Mutations in a minibinder against a NUDIX domain-containing protein

The target is a NUDIX domain-containing protein from Chloroflexota.

Target sequence: MNRIRPISICVFKNNNHILVFEGHDTVRNETYYRPLGGGIEFGESGEVAIRREIMEELHTEIEELKYLGFLENIFVHNGKAGHEIVMVYDGVLTESTLYEQAEMEVEEANGERIRVVWRKLDDFEEGKSILYPKGLIELLV

Starting binder sequence: DKEFYKKQLKSFKRYVAILIEDELLTKKDEKEALKVIVDLDYLLNSTDDEEIFEEYLNKMKSFYRLGKKNRRERRFQ

Backbone model:
């Protein structure tokens, strides 16, 4: 069943890099990236949701959380339509060792292991790598 | 070093509180999570054995996985 999903994401910066989830569209044969986050549960604010998602994914807290705005994300992934309303935050991870790792692995609820990496913001600005949601770069100034 | 494990324990305490508030733990799992907290707190104040701290880090990670699983299952009920 197709539905519009309310999502929170958070951008973490490490110099000129941002922390992103590496995904692959098997139909388009494309690698894409997006910040970490997830669905807003009934009764959660976007801020509560992003703090919970980062705790679940990276086992750490966020400092200096700041709301940047929202984006509409309407897309096709693996041939399936997606539609999200995305609240966008930035912040700082309290576990400093995460800034020292070039990459890490996050386990999703379904057991899937996902590669998470620090990627140069310039690569996204120059169109060398695909960043979702569309419009995210413009919020990061 | 002990500071890393102390920070991980602090984060875990907050996560367990979230799981309890969201009613995502059985009473058995709640008791086990609280025991992990108490035991690791004691060990951090009584030994420097990093292997045992790492053992408890893995116990805490299993609760992060359990919480994610239980939340997903409730979402699809």
């Amino acid at each position: 069943m197709n539905r519009i999903r309310p999502i929170s994401i958070c951008v973490f910066k490490n110099n000129n890099h941002i922390l992103v989830f590496e995904g692959h569209d098997t139909v388009r044969n494309e690698t894409y990236y997006r910040p970490l986050g997830g669905g807003i549960e009934f009764g959660e604010s976007g801020e509560v949701a992003i703090r919970r998602e980062i705790m679940e994914e990276l086992h750490t807290e966020i400092e200096e959380l700041k709301y940047l705005g929202f984006l509409e994300n309407i897309f096709v992934h693996n041939g399936k339509a997606g539609h999200e309303i995305v609240m966008v935050y930035d912040g700082v991870l309290t576990e400093s060792t995460l800034y020292e790792q070039a990459e890490m692995e996050v386990e999703e609820a379904n057991g899937e292991r996902i590669r998470v990496v620090w990627r140069k913001l310039d690569d996204f600005e120059e169109g060398k790598s695909i960043l979702y949601p569309k419009g995210l770069i413009e919020l990061l100034v | 070093d002990k500071e890393f494990y102390k920070k991980q324990l602090k984060s875990f305490k907050r996560y367990v509180a979230i799981l309890i508030e969201d009613e995502l733990l059985t009473k058995k799992d709640e008791k086990e999570a609280l025991k992990v907290i108490v035991d690791l707190d004691y060990l951090l104040n009584s030994t420097d054995d990093e292997e045992i701290f790492e053992e408890y880090l893995n116990k805490m990670k299993s609760f992060y996985r359990l919480g994610k699983k239980n939340r997903r299952e409730r979402r699809f009920q």

Every structure and binding outcome described here is a computational prediction, not a measurement.

Step 1 puts glutamine in place of Tyr64, in helix 3 of the binder, and is expected to hurt binding greatly. The tyrosine rests against target Met55 and His59, whereas the glutamine variant cannot be placed reliably on the target. A flexible amide probably cannot cover these side chains as a broad ring does. The starting design remains the baseline.

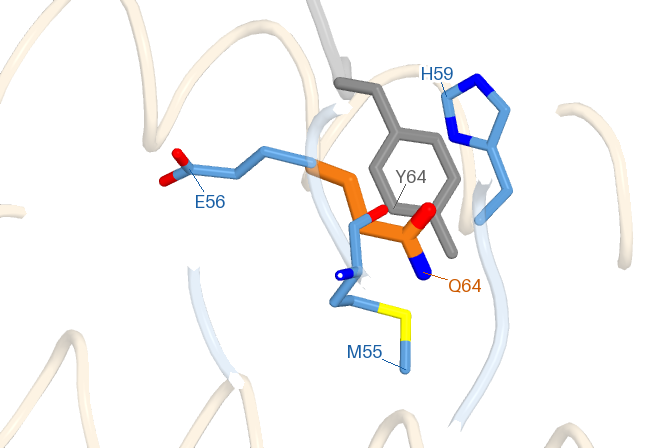
Glutamine (orange) in place of binder Tyr64 (gray), with target Met55, Glu56 and His59 in blue. Dashes in these pictures mark polar contacts in a single prediction; a bond that most other predictions lack is treated as absent in the text.

Step 2 combines arginine in place of Lys7 with lysine in place of Arg14, both in helix 1. The pair is expected to help greatly and becomes the baseline. Lys7 only grazes target Thr94, Glu95 and Ser96, while Arg7 forms a salt bridge with Glu95. At binder position 14, either residue lies against target Glu61 and pairs with its charge. The new bridge, perhaps allowed by arginine's longer reach, is a plausible source of the gain, but neither mutation is tested alone.

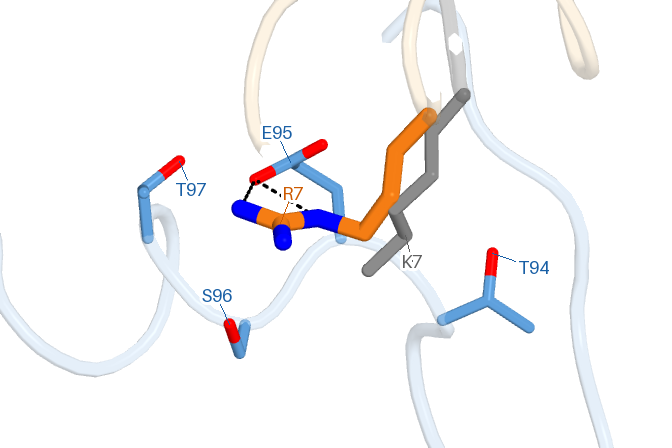
Arginine in place of binder Lys7, with target Thr94, Glu95, Ser96 and Thr97.

In step 3, glutamate in place of Ser11 in helix 1 is expected to hurt substantially and is dropped. Both side chains touch target Met55, but glutamate brings a negative charge close to target Glu61. Elsewhere, binder Gln8 and Arg72 lose contacts while Tyr15, Lys61 and Lys68 gain them. Repulsion between the two acids probably contributes to the setback.

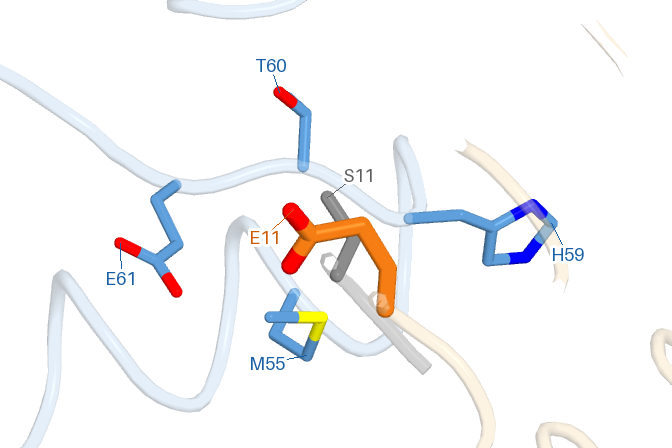
Glutamate in place of binder Ser11, with target Met55, His59, Thr60 and Glu61.

Step 4 introduces tyrosine in place of Phe4 in helix 1 and serine in place of Arg71 in helix 3. Together they are expected to hurt severely, and neither is kept. In the baseline, Phe4 leans on target Glu95, and Arg71 lies against target Glu41 and Arg52 while forming salt bridges with Glu41 and Glu56. The variant has no dependable bound arrangement. Serine is too short and lacks the charge to replace those bridges, although this step cannot separate the two mutations.

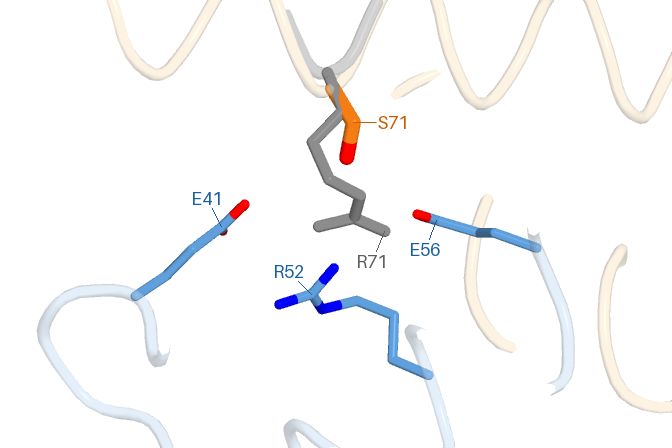
Serine in place of binder Arg71, overlaid on the baseline pose, with target Glu41, Arg52 and Glu56.

Step 5, alanine in place of Phe76 near the end of helix 3, is expected to help and is carried forward. Neither residue makes a lasting contact with the target, so the contacts do not explain the gain.

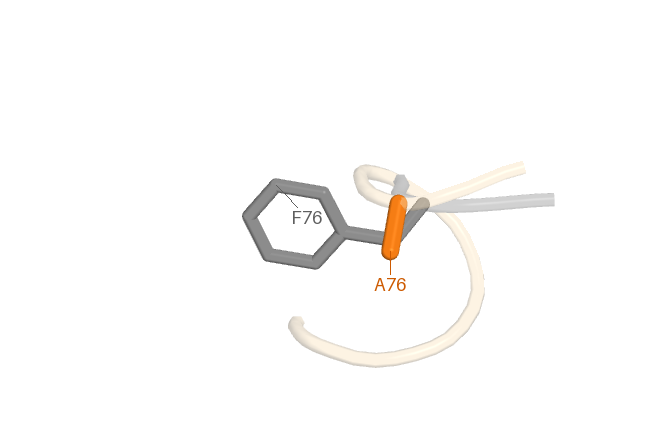
Alanine in place of binder Phe76, with no target residue near enough to be drawn.

Step 6 tests arginine in place of Lys68 in helix 3, which is expected to hurt greatly. The lysine sits against target Glu56 and Ala109 and donates hydrogen bonds to the backbone of Glu56 and Glu107. With arginine the binder adopts a different pose, in which the new side chain pairs with target Glu103 and Glu105 and approaches the like charge of Arg115. The original site seems to suit lysine's compact amino group, with positive charge alone being insufficient. Lys68 stays.

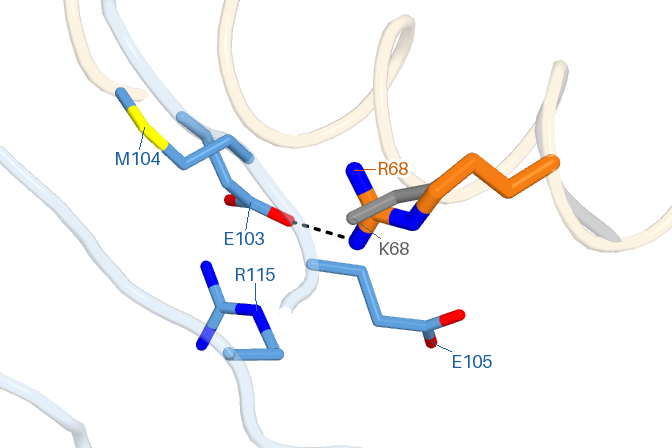
Arginine in place of binder Lys68, with the earlier binder overlaid on the new pose beside target Glu103, Met104, Glu105 and Arg115.

In step 7, valine in place of Arg72 in helix 3 is expected to hurt markedly and is set aside. Arg72 contacts target Ala109, and the valine variant yields no trustworthy placement. A short, branched side chain may both fail to reach the target and favor the helix less.

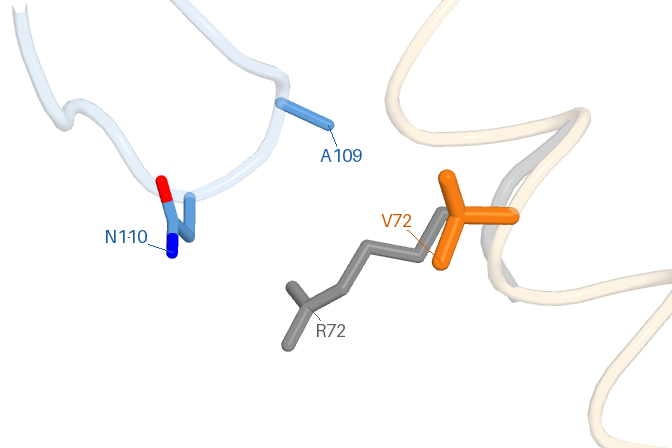
Valine in place of binder Arg72, overlaid on the baseline pose, with target Ala109 and Asn110.

Step 8 puts isoleucine in place of Phe4. This is expected to hurt, so the baseline is unchanged. The phenylalanine ring lies against target Glu95, whereas isoleucine only brushes Glu95 and Thr97, suggesting that the contact needs the reach and flat face of a ring.

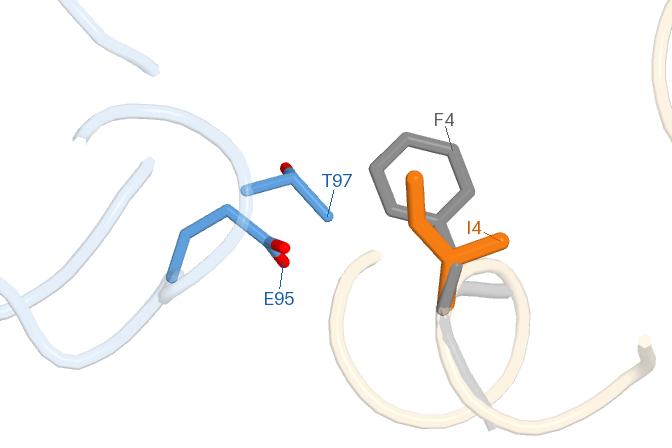
Isoleucine in place of binder Phe4, with target Glu95 and Thr97.

Step 9 pairs tyrosine in place of Lys10 with arginine in place of Lys14, both in helix 1. The combination is expected to hurt and is not retained. Position 10 hardly reaches target Glu61 with either residue, and position 14 keeps its packing and salt bridge there. Binder Ser11, however, loses contact with target Met55. That loss may matter, but it cannot be assigned to either mutation.

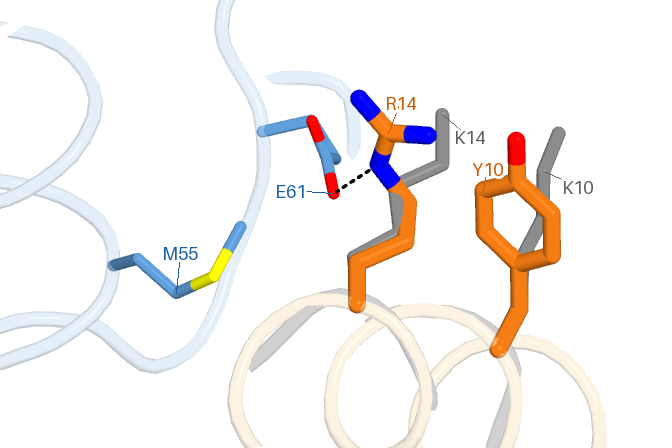
Tyrosine in place of binder Lys10 and arginine in place of Lys14, with target Met55 and Glu61.

Step 10 places valine in place of Ser11, a mutation that is expected to help and enters the baseline. Serine touches only target Met55, while valine also meets His59 and Thr60. Binder Lys14 and Ile18 now reach target Met55, and binder Tyr15 gains a hydrogen bond to target Glu56. Binder Gln8 gives up its hydrogen bond to target Glu95, and binder Arg75 is no longer near the like charge of target Arg52. A small nonpolar group appears to fill this spot better than serine, without the repulsion that glutamate brings.

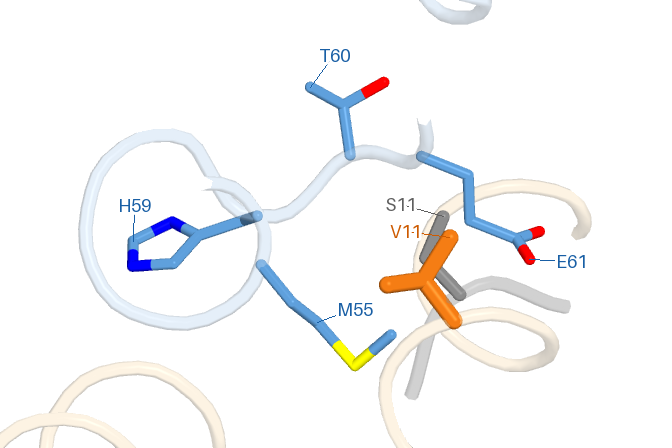
Valine in place of binder Ser11, with target Met55, His59, Thr60 and Glu61.

In step 11, tyrosine in place of Phe4 is expected to make little difference, and phenylalanine stays. Both rings rest on target Glu95, which fits the aromatic preference suggested by isoleucine. Although the baseline has since changed, this tolerance points to the loss of Arg71 as the likelier cause of the result in step 4.

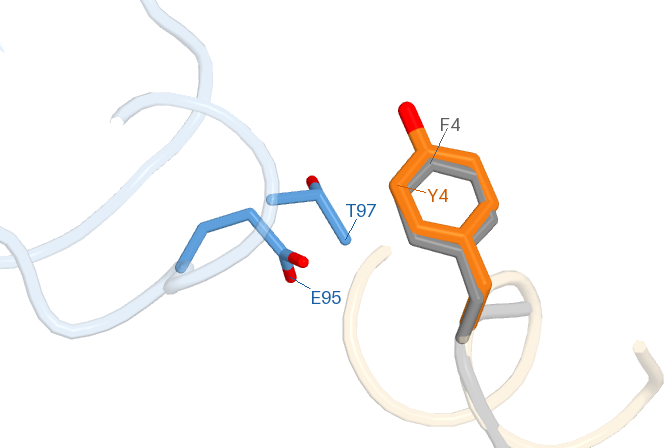
Tyrosine in place of binder Phe4, with target Glu95 and Thr97.

Step 12, tyrosine in place of Lys69 in helix 3, is expected neither to help nor to hurt and is not adopted. Each residue merely skims target Ala109, so the position is probably too peripheral for this exchange to matter.

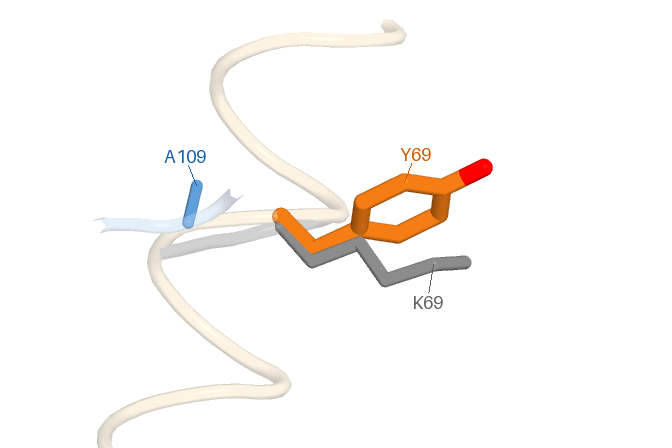
Tyrosine in place of binder Lys69, with target Ala109.

Step 13 introduces leucine in place of Ile18 in helix 1, which is expected to leave binding about the same. The side chain's contact moves from target Met55 to Arg52, and binder Lys14 also parts from Met55. The new packing may roughly offset what is lost. The baseline keeps isoleucine.

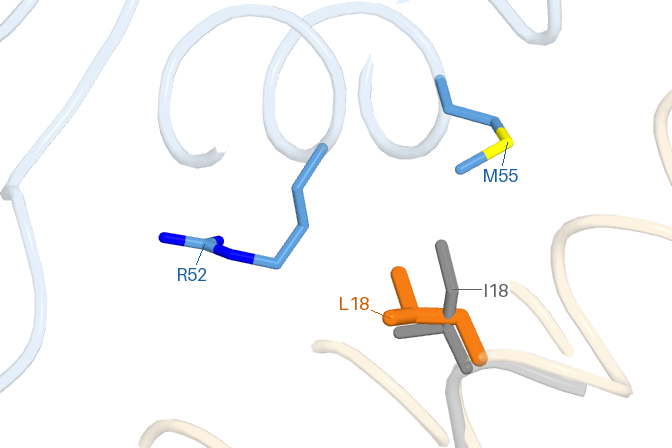
Leucine in place of binder Ile18, with target Arg52 and Met55.

Step 14 puts glutamate in place of both Arg71 and Arg72. This double mutation is expected to hurt severely and is discarded. In the baseline, Arg71 bridges to target Glu41 and Glu56, and Arg72 touches target Ala109. With both charges reversed, no reliable complex emerges. Repulsion from the target's acidic side chains is a likely cause, though the share of each mutation is unknown.

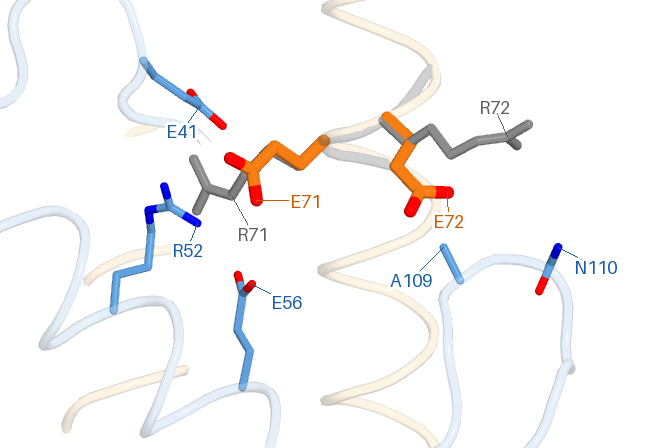
Glutamates in place of binder Arg71 and Arg72, overlaid on the baseline pose, with target Glu41, Arg52, Glu56, Ala109 and Asn110.

In step 15, leucine in place of Tyr64 is expected to hurt greatly, and tyrosine is retained. Leucine keeps the contact with target His59 but not with Met55. Nearby, binder Lys68 trades its hydrogen bond to the backbone of target Glu107 for salt bridges with Glu57 and Glu108. Taken with the glutamine variant, this suggests that position 64 needs a ring large enough to span Met55 and His59, and that hydrophobicity alone is not enough.

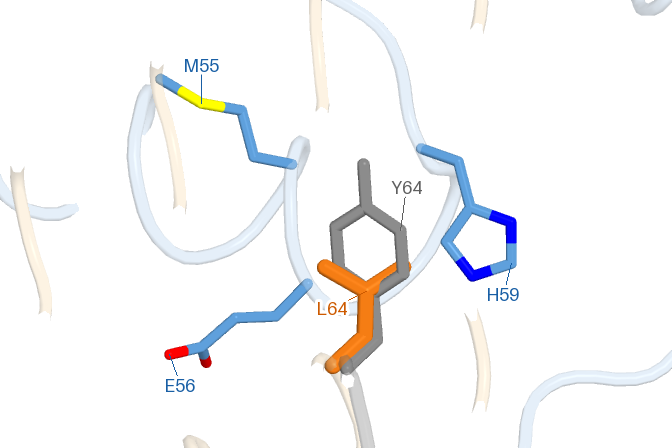
Leucine in place of binder Tyr64, with target Met55, Glu56 and His59.

Step 16 tests tyrosine in place of Lys14. It is expected to hurt and is left out. Tyrosine still touches target Met55 but loses both the packing and the salt bridge with Glu61. Lysine and arginine each make that bridge, so a positive charge seems to be what this position contributes.

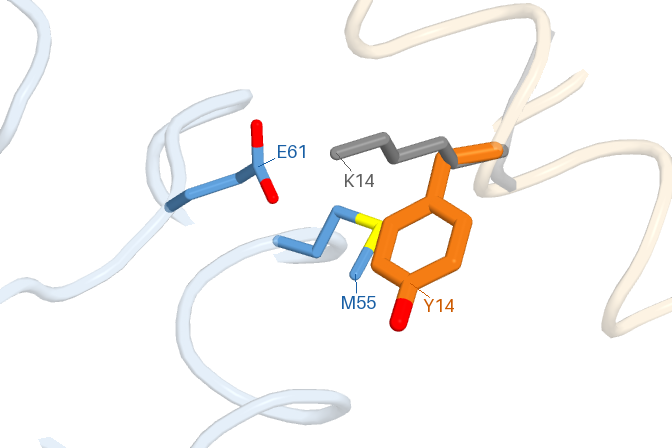
Tyrosine in place of binder Lys14, with target Met55 and Glu61.

Step 17, tryptophan in place of Tyr15 in helix 1, is expected to hurt, and the baseline stands. Tryptophan still lies against target Met55 and Glu56 but lacks tyrosine's hydrogen bond to Glu56. Binder Lys14 and Tyr64 also lose contact with target Met55, perhaps because the larger ring disturbs its neighbors.

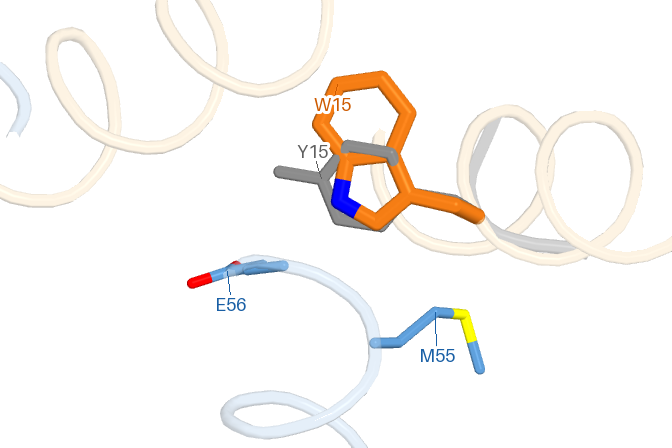
Tryptophan in place of binder Tyr15, with target Met55 and Glu56.

The best design overall is the baseline set in step 10. It carries arginine in place of Lys7, valine in place of Ser11, lysine in place of Arg14 and alanine in place of Phe76, which together are expected to help greatly relative to the start.

Final binder sequence: DKEFYKRQLKVFKKYVAILIEDELLTKKDEKEALKVIVDLDYLLNSTDDEEIFEEYLNKMKSFYRLGKKNRRERRAQ

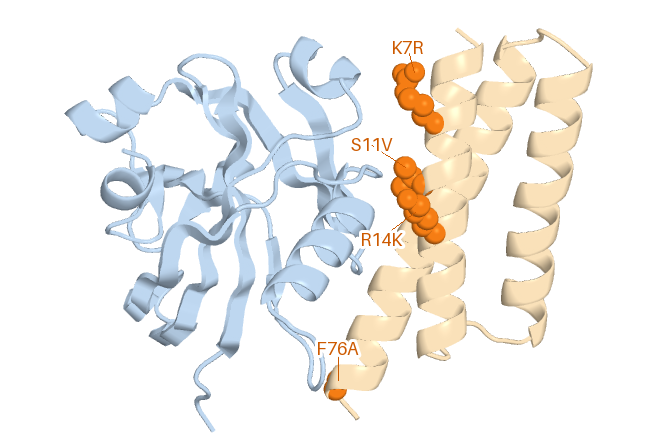
The final complex, with the target in pale blue, the binder in pale orange and the side chains that differ from the start as orange spheres.

The predictions favor a binder that covers target Met55 and His59 with nonpolar and aromatic side chains from helices 1 and 3. On the binder, this means a small hydrophobic residue at position 11, a tyrosine at 64 that spans both target residues, and a tyrosine at 15 that also hydrogen bonds to target Glu56. Isoleucine or leucine serves at position 18, and phenylalanine or tyrosine at position 4, against target Glu95.

Around this patch, the predictions favor positive side chains facing the target's glutamates: binder Arg7 with Glu95, Lys14 with Glu61, Arg65 with Glu107, Arg71 with Glu41 and Glu56, and Arg75 with Glu41. They also favor keeping Lys68, which reaches the target backbone at Glu107, and Arg72, beside target Ala109. They disfavor an acid at binder position 11 or at 71 and 72 together, removal of the ring at 4 or 64, tyrosine at 14, tryptophan at 15, arginine at 68 and valine at 72.